Client: How does a binder grip a site where acidic side chains sit among greasy ones, when burying a charge without a partner is costly? My target is a DUF4174 domain-containing protein from Ferruginibacter sp., possibly just one domain of it, and my binder is a nanobody.

Target: MNQMIFFSTMIVCLSGIVSSDTDKRQLLLFTQNKDTGLAEKQLAIWTEAQAEMQERDLTITVIAGNELLYKKYKVDSQTDFTVILLGKDGIEKLRTQNLLTANKLFALIDAMPMRRQEMRKKEKNQ

Starting nanobody: DVQLQASGGGSVQAGGSLRLSCVASQNISNFNFMGWYRQVPGSQRERVALIFQQTLLYAGSVEGRFTISRDNAKNSIYLQMNNLKPEDSAVYYCRAYAGGDYWGQGTQVTVSS

Computed backbone of the complex, before any changes:
Amino acid sequence: MNQMIFFSTMIVCLSGIVSSDTDKRQLLLFTQNKDTGLAEKQLAIWTEAQAEMQERDLTITVIAGNELLYKKYKVDSQTDFTVILLGKDGIEKLRTQNLLTANKLFALIDAMPMRRQEMRKKEKNQ
Amino acid sequence: DVQLQASGGGSVQAGGSLRLSCVASQNISNFNFMGWYRQVPGSQRERVALIFQQTLLYAGSVEGRFTISRDNAKNSIYLQMNNLKPEDSAVYYCRAYAGGDYWGQGTQVTVSS
Repeated sequence: MNQMIFFSTMIVCLSGIVSSDTDKRQLLLFTQNKDTGLAEKQLAIWTEAQAEMQERDLTITVIAGNELLYKKYKVDSQTDFTVILLGKDGIEKLRTQNLLTANKLFALIDAMPMRRQEMRKKEKNQ
Repeated sequence: DVQLQASGGGSVQAGGSLRLSCVASQNISNFNFMGWYRQVPGSQRERVALIFQQTLLYAGSVEGRFTISRDNAKNSIYLQMNNLKPEDSAVYYCRAYAGGDYWGQGTQVTVSS
């Protein structure tokens, strides 16, 4: 089985792509299809805090039934609900099977060195 | 308050298609998420499809057969259901979050072999 990601004929220029920090922090919400209400409650929490989420460069990805992603992030497929926070460096910063309140999420992010640097830059540009 | 009215259910033979519609009483461009859920009597309600921002999510059992979409101009979301199977028989509900959690009335889908 050939790896299609690395086609020399298709000019796959992965070596030419600088693997760097993203400009977004990622919230990965893993959920089962049964209606437990946890995923919906979590989305409602984040939606109600949308301005504060955007100010911290957060994006949300909802995952259900994607076996490759469950395996990649080592999420137990029998667990109804898992939230993972990835920093801008792509590194996992938080994992929980409980609702993640906006206050807890923002306190965690605001304590990160990169976030503190971002806030200092915004104050200087003011 | 938001009112949601679901329609388009009915009876169809296996392999057939149905299109469900859900009309909202106000502009859906501000809605945070919208989705379709289904329930068979005696079972827990399950998520069928969800729109959250630019993300479309499907239950594994319907992926490739069902398509959720929305039309902001008509304040509507849709569920196109193709290649229907008897196990798709259920009451289907639309749901929206828009500063509150709102559910439409159910519409029955019955798929016979």

Consultant: The structures and binding outcomes here are all model predictions, not experimental findings. Numbering is sequential along each chain, without an antibody scheme.

The site combines a helix, carrying target E40, L43, A44 and T47, with neighbouring strands and loops. Initially, binder Y37 and R47 in the framework and R95 in CDR3 surround E40. Binder F33 and F52 rest against L43, while Y97 reaches A44 and E48. Each round is compared with the parent, the best design so far.

Client: What does N30R+G99R do, in CDR1 and CDR3?

Consultant: It ranks level with the parent. Neither position holds a steady contact before or after. Arginine could in principle pair with target E48, but no such pairing appears.

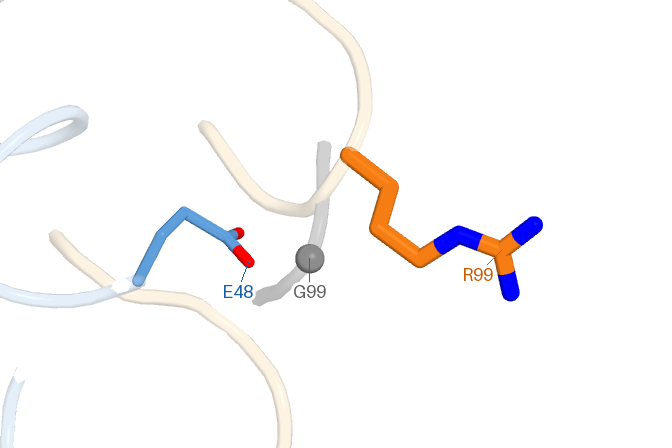
G99R near target E48, with the old side chain gray, the new one orange and target residues blue, as in all close-ups. Here and below, any dashes link polar atoms that lie close in one sampled model; only those that persist from model to model count as bonds in the text.

Client: And N30R+T55S, which reaches into CDR2?

Consultant: The ranking is about the same. Binder R30 again finds no partner. T55 only grazes target V62, and serine, a methyl group shorter, loses that touch at no evident cost.

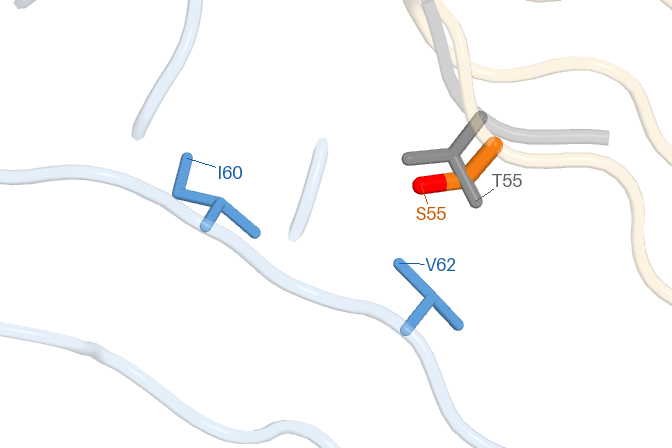
T55S with target I60 and V62.

Client: What about F52S+A59S, both in CDR2?

Consultant: That ranks far lower, and no reliable pose emerges. In the parent, binder F52 lies against target L43 and I60, and A59 against N33. Stripping a large ring from a hydrophobic patch is the likelier cause, though this round cannot separate the changes.

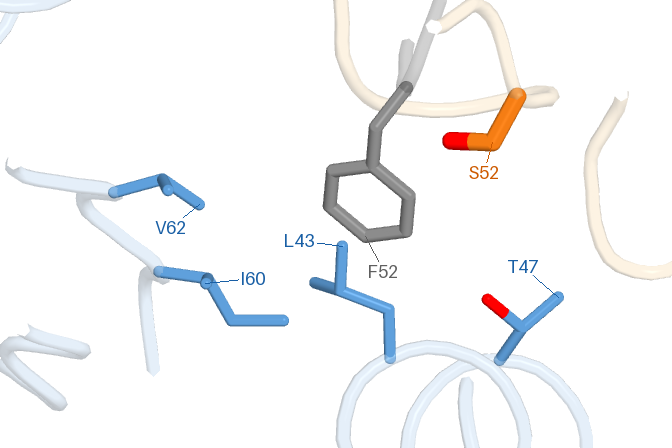
F52S with target L43, T47, I60 and V62.

Client: Suppose we take F52K alone?

Consultant: It ranks lower. Lysine gives up target L43 and I60 and merely brushes T47 and Q50. The pose moves, with binder Y97 losing its hold on E48 and meeting E40. A flexible, charged chain seems a poor substitute for a ring on those hydrocarbon side chains.

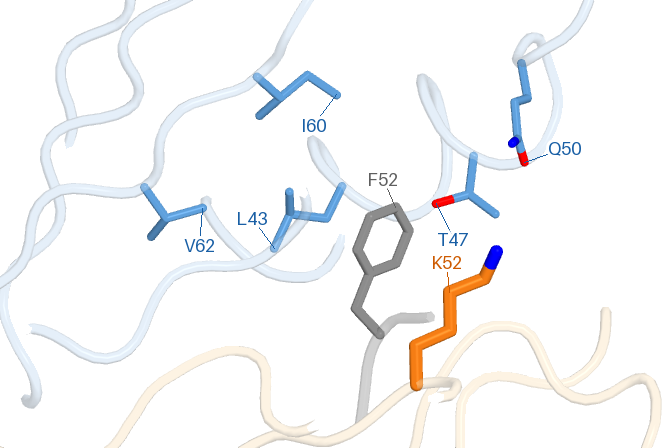
F52K with target L43, T47, Q50, I60 and V62.

Client: How does L50V fare, nearby in CDR2?

Consultant: Lower than the parent. Binder L50 has only a light touch on target L43, and the shorter valine has no steady contact. The binder shifts, and Y97 stops packing against E48. Leucine's reach may help seat the nanobody more than that faint contact suggests.

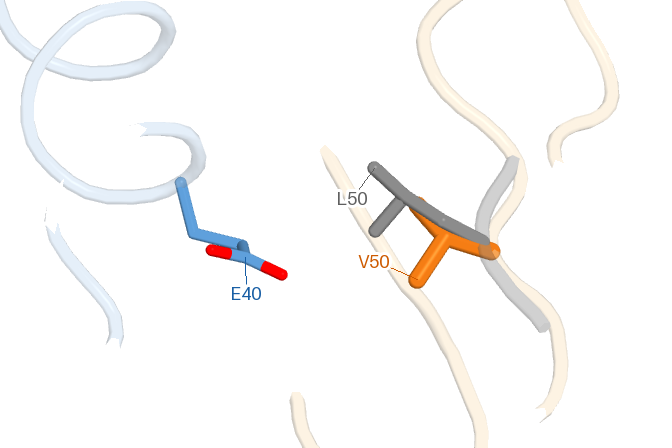
L50V with target E40, the old binder laid onto the new pose.

Client: What happens with R95E in CDR3?

Consultant: The design ranks far lower. Binder R95 lies against target E40 and forms a salt bridge with it, whereas glutamate makes no lasting contact and the pose changes. Reversing the charge probably turns attraction into repulsion.

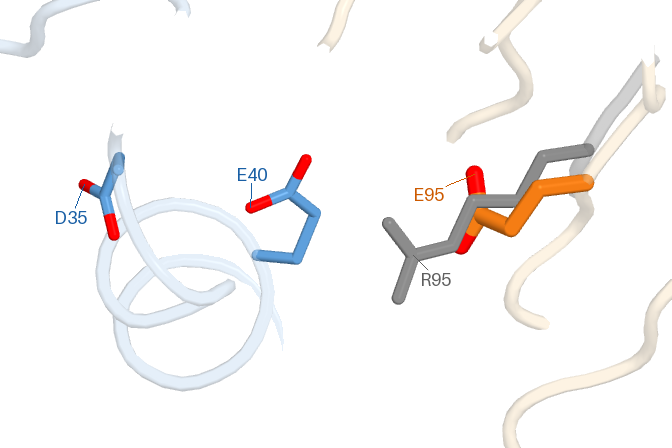
R95E with target D35 and E40.

Client: And A59H?

Consultant: No real change in rank. Alanine and histidine both sit against target N33, so this CDR2 position apparently has room for a ring but gains nothing from it.

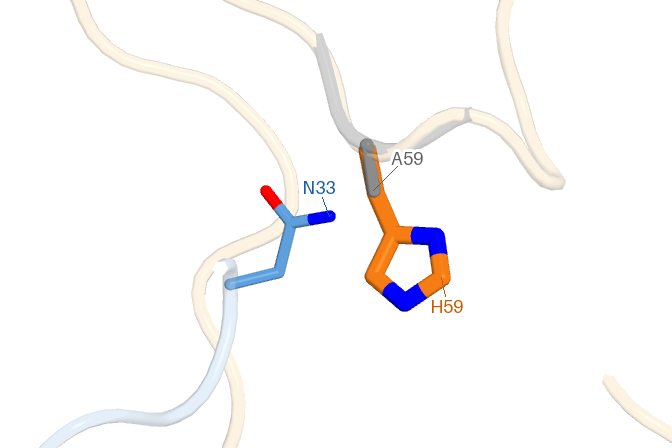
A59H with target N33, the old binder laid onto the new pose.

Client: Does L56I, also in CDR2, make a difference?

Consultant: It ties with the parent. Neither isomer engages the target, so moving the side chain's branch leaves the interface with little to respond to.

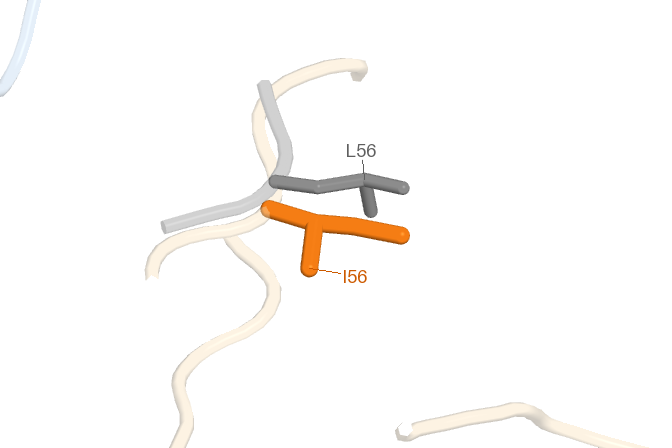
L56I, with no target residue close enough to draw.

Client: What of Y58V, in the same loop?

Consultant: This ranks about level. Binder Y58 skims target N33, and valine loses that contact. The ring appears dispensable at this edge.

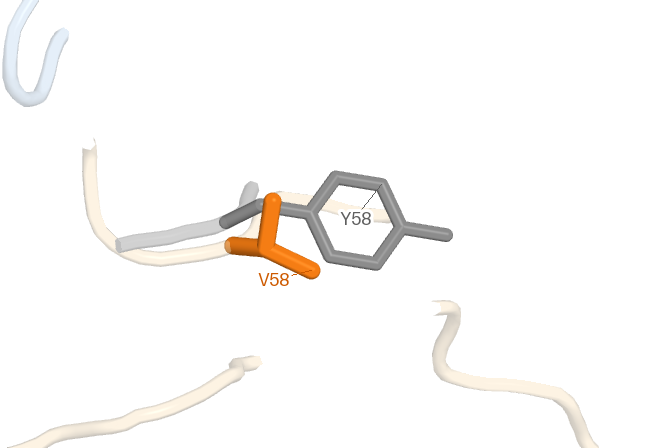
Y58V, with no target residue near enough to show.

Client: How about F33R in CDR1?

Consultant: It ranks far lower, with no dependable pose. Binder F33 covers target E40 and L43. Arginine might seem to suit the glutamate, but binder R47 and R95 already pair with it. I infer that a flat hydrophobic surface is more useful here than another positive charge.

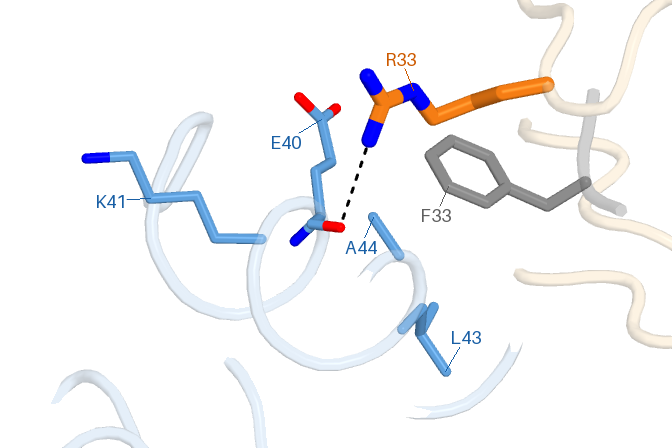
F33R with target E40, K41, L43 and A44.

Client: And N32G, next door?

Consultant: That ranks higher and becomes the parent. Binder N32 presses against target T47, while glycine scarcely reaches it. The pose adjusts: binder L50 now packs against E40 and Y97 against T47, while A59 leaves N33. Removing the side chain, or freeing the backbone, may let the nanobody settle better on the helix.

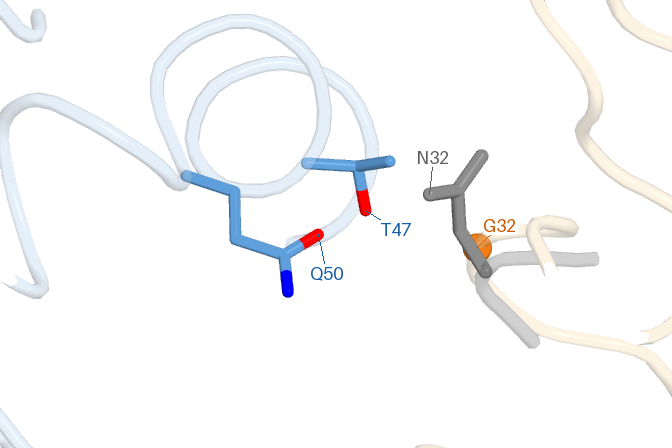
N32G with target T47 and Q50.

Client: With G32 in place, what does F33Y+G99D do?

Consultant: It ranks alongside the parent. Tyrosine keeps phenylalanine's contacts with target E40 and L43, consistent with the ring being what counts. Binder G99 has a marginal touch on E48, which aspartate lacks. Neither change is kept.

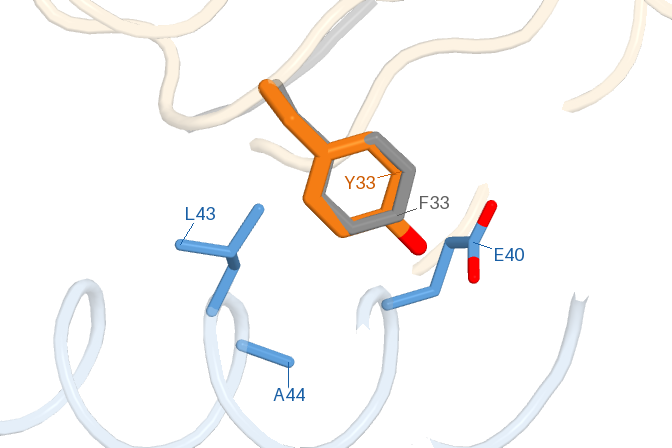
F33Y with target E40, L43 and A44.

Client: What about Y97F in CDR3?

Consultant: The rank holds steady. Phenylalanine still lies across target A44, T47 and E48, but lacks the hydroxyl that hydrogen-bonds to E48. That bond seems to contribute little, perhaps because water serves the glutamate equally well.

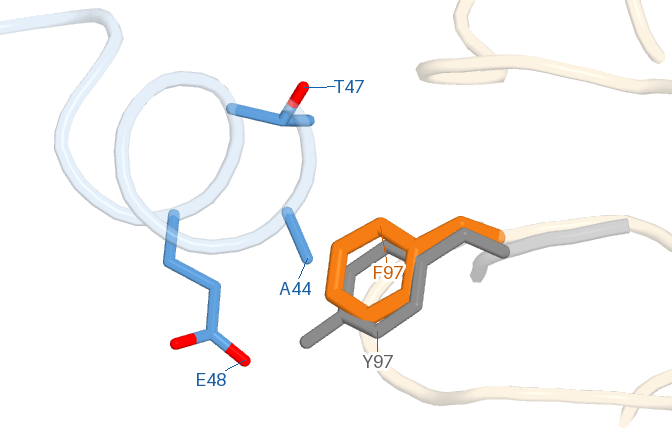
Y97F with target A44, T47 and E48.

Client: And L57I+Y97D, in CDR2 and CDR3?

Consultant: The pair ranks higher, and both changes carry forward. Binder I57 packs against target V62 and A64, just as leucine does in the parent. D97 keeps A44 but gives up T47 and E48, hydrogen bond included. The contacts do not explain the gain, and this round alone cannot assign it to either change.

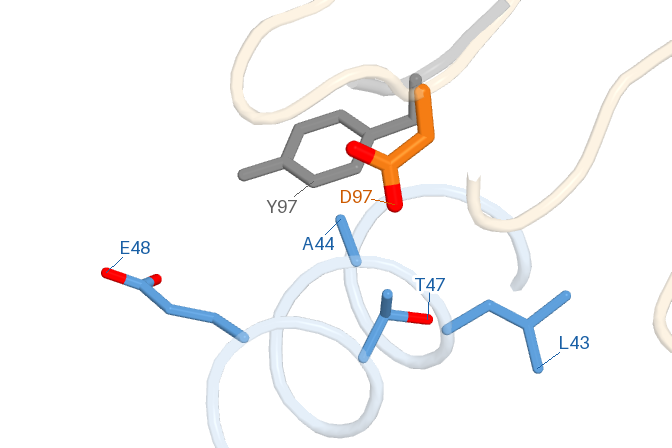
Y97D with target L43, A44, T47 and E48.

Client: What does D97F do on that parent?

Consultant: It ranks lower. The ring extends from target A44 to T47 and E48, but elsewhere binder R47 loses a hydrogen bond to T31, L50 comes off E40, and R95 loses its salt bridge with E40. With I57 unchanged, this isolates a preference for aspartate. Since tyrosine and phenylalanine rank alike, a bulky ring here may compromise the fit around E40.

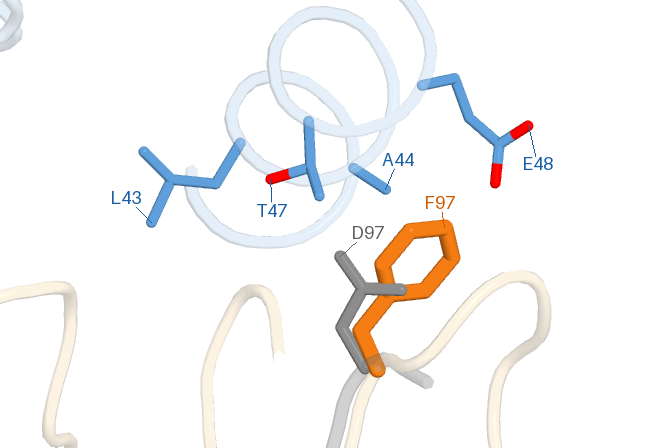
D97F with target L43, A44, T47 and E48.

Client: And G32N+D97F together?

Consultant: They rank far lower than the parent. Binder N32 presses on target T47 again, and F97, like aspartate, reaches only A44. The pose shifts, bringing binder E46 and R47 against N33 while L50 leaves E40 and I57 leaves A64. The drop exceeds that of D97F alone, which supports keeping glycine at 32.

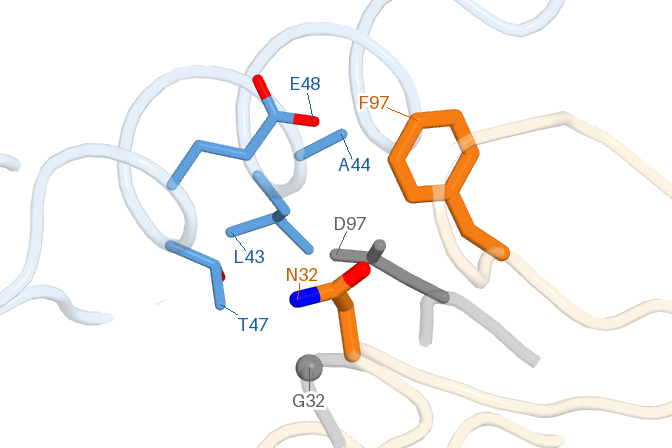
D97F and G32N with target L43, A44, T47 and E48.

Client: What does T55N do in CDR2?

Consultant: It ranks higher and becomes the parent. By now binder T55 packs against target V62. Asparagine keeps that contact, adds T61, and hydrogen-bonds to the backbone of I60 and V62. Its amide can both donate and accept, which suits an exposed strand edge. Serine and threonine are probably too short to make those bonds.

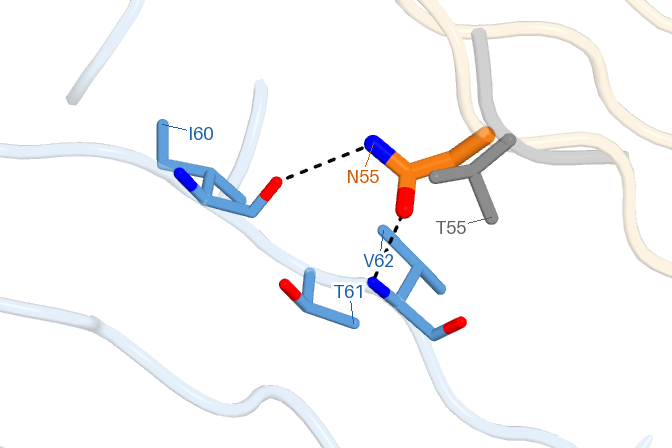
T55N with target I60, T61 and V62.

Client: Which design is best overall?

Consultant: The one carrying N32G+T55N+L57I+Y97D. It ranks far higher than the start, and its interface is predicted with confidence.

Final nanobody: DVQLQASGGGSVQAGGSLRLSCVASQNISNFGFMGWYRQVPGSQRERVALIFQQNLIYAGSVEGRFTISRDNAKNSIYLQMNNLKPEDSAVYYCRADAGGDYWGQGTQVTVSS

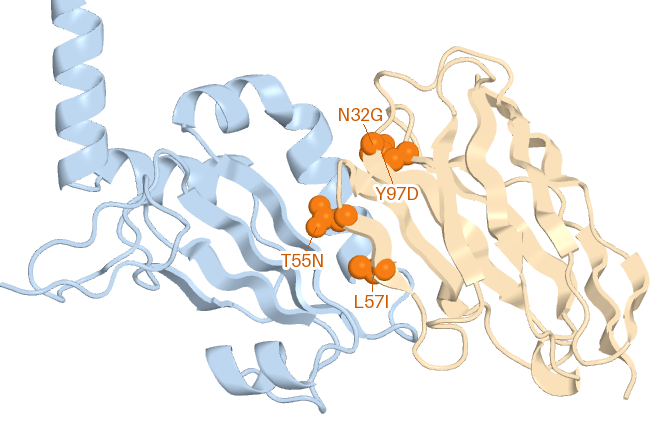
The final complex, with the target pale blue, the binder pale orange and side chains that differ from the start as orange spheres.

Client: So what does this target want from a binder?

Consultant: The predictions favor positive and polar partners for target E40, with hydrophobic cover beside it. Binder R95 and R47 supply salt bridges and Y37 a hydrogen bond, while R47 also bonds to target T31 and the Q32 backbone. Of those binder positions, only 95 is varied here.

Around target L43, they favor an aromatic ring at binder 33, leucine at 50, and phenylalanine at 52, which also covers I60. Along the target strand, asparagine at binder 55 meets the backbone, and leucine or isoleucine at 57 covers V62 and A64. Near target A44 and T47, small residues do best: glycine at binder 32 and aspartate at 97. Binder 30, 56, 58 and 99 tolerate the changes tried, as does 59 with histidine.

The predictions argue against an acid at binder 95, a positive charge replacing the ring at 33 or 52, shortening L50, and restoring bulk at 32 or 97, even where that bulk adds contact with the helix.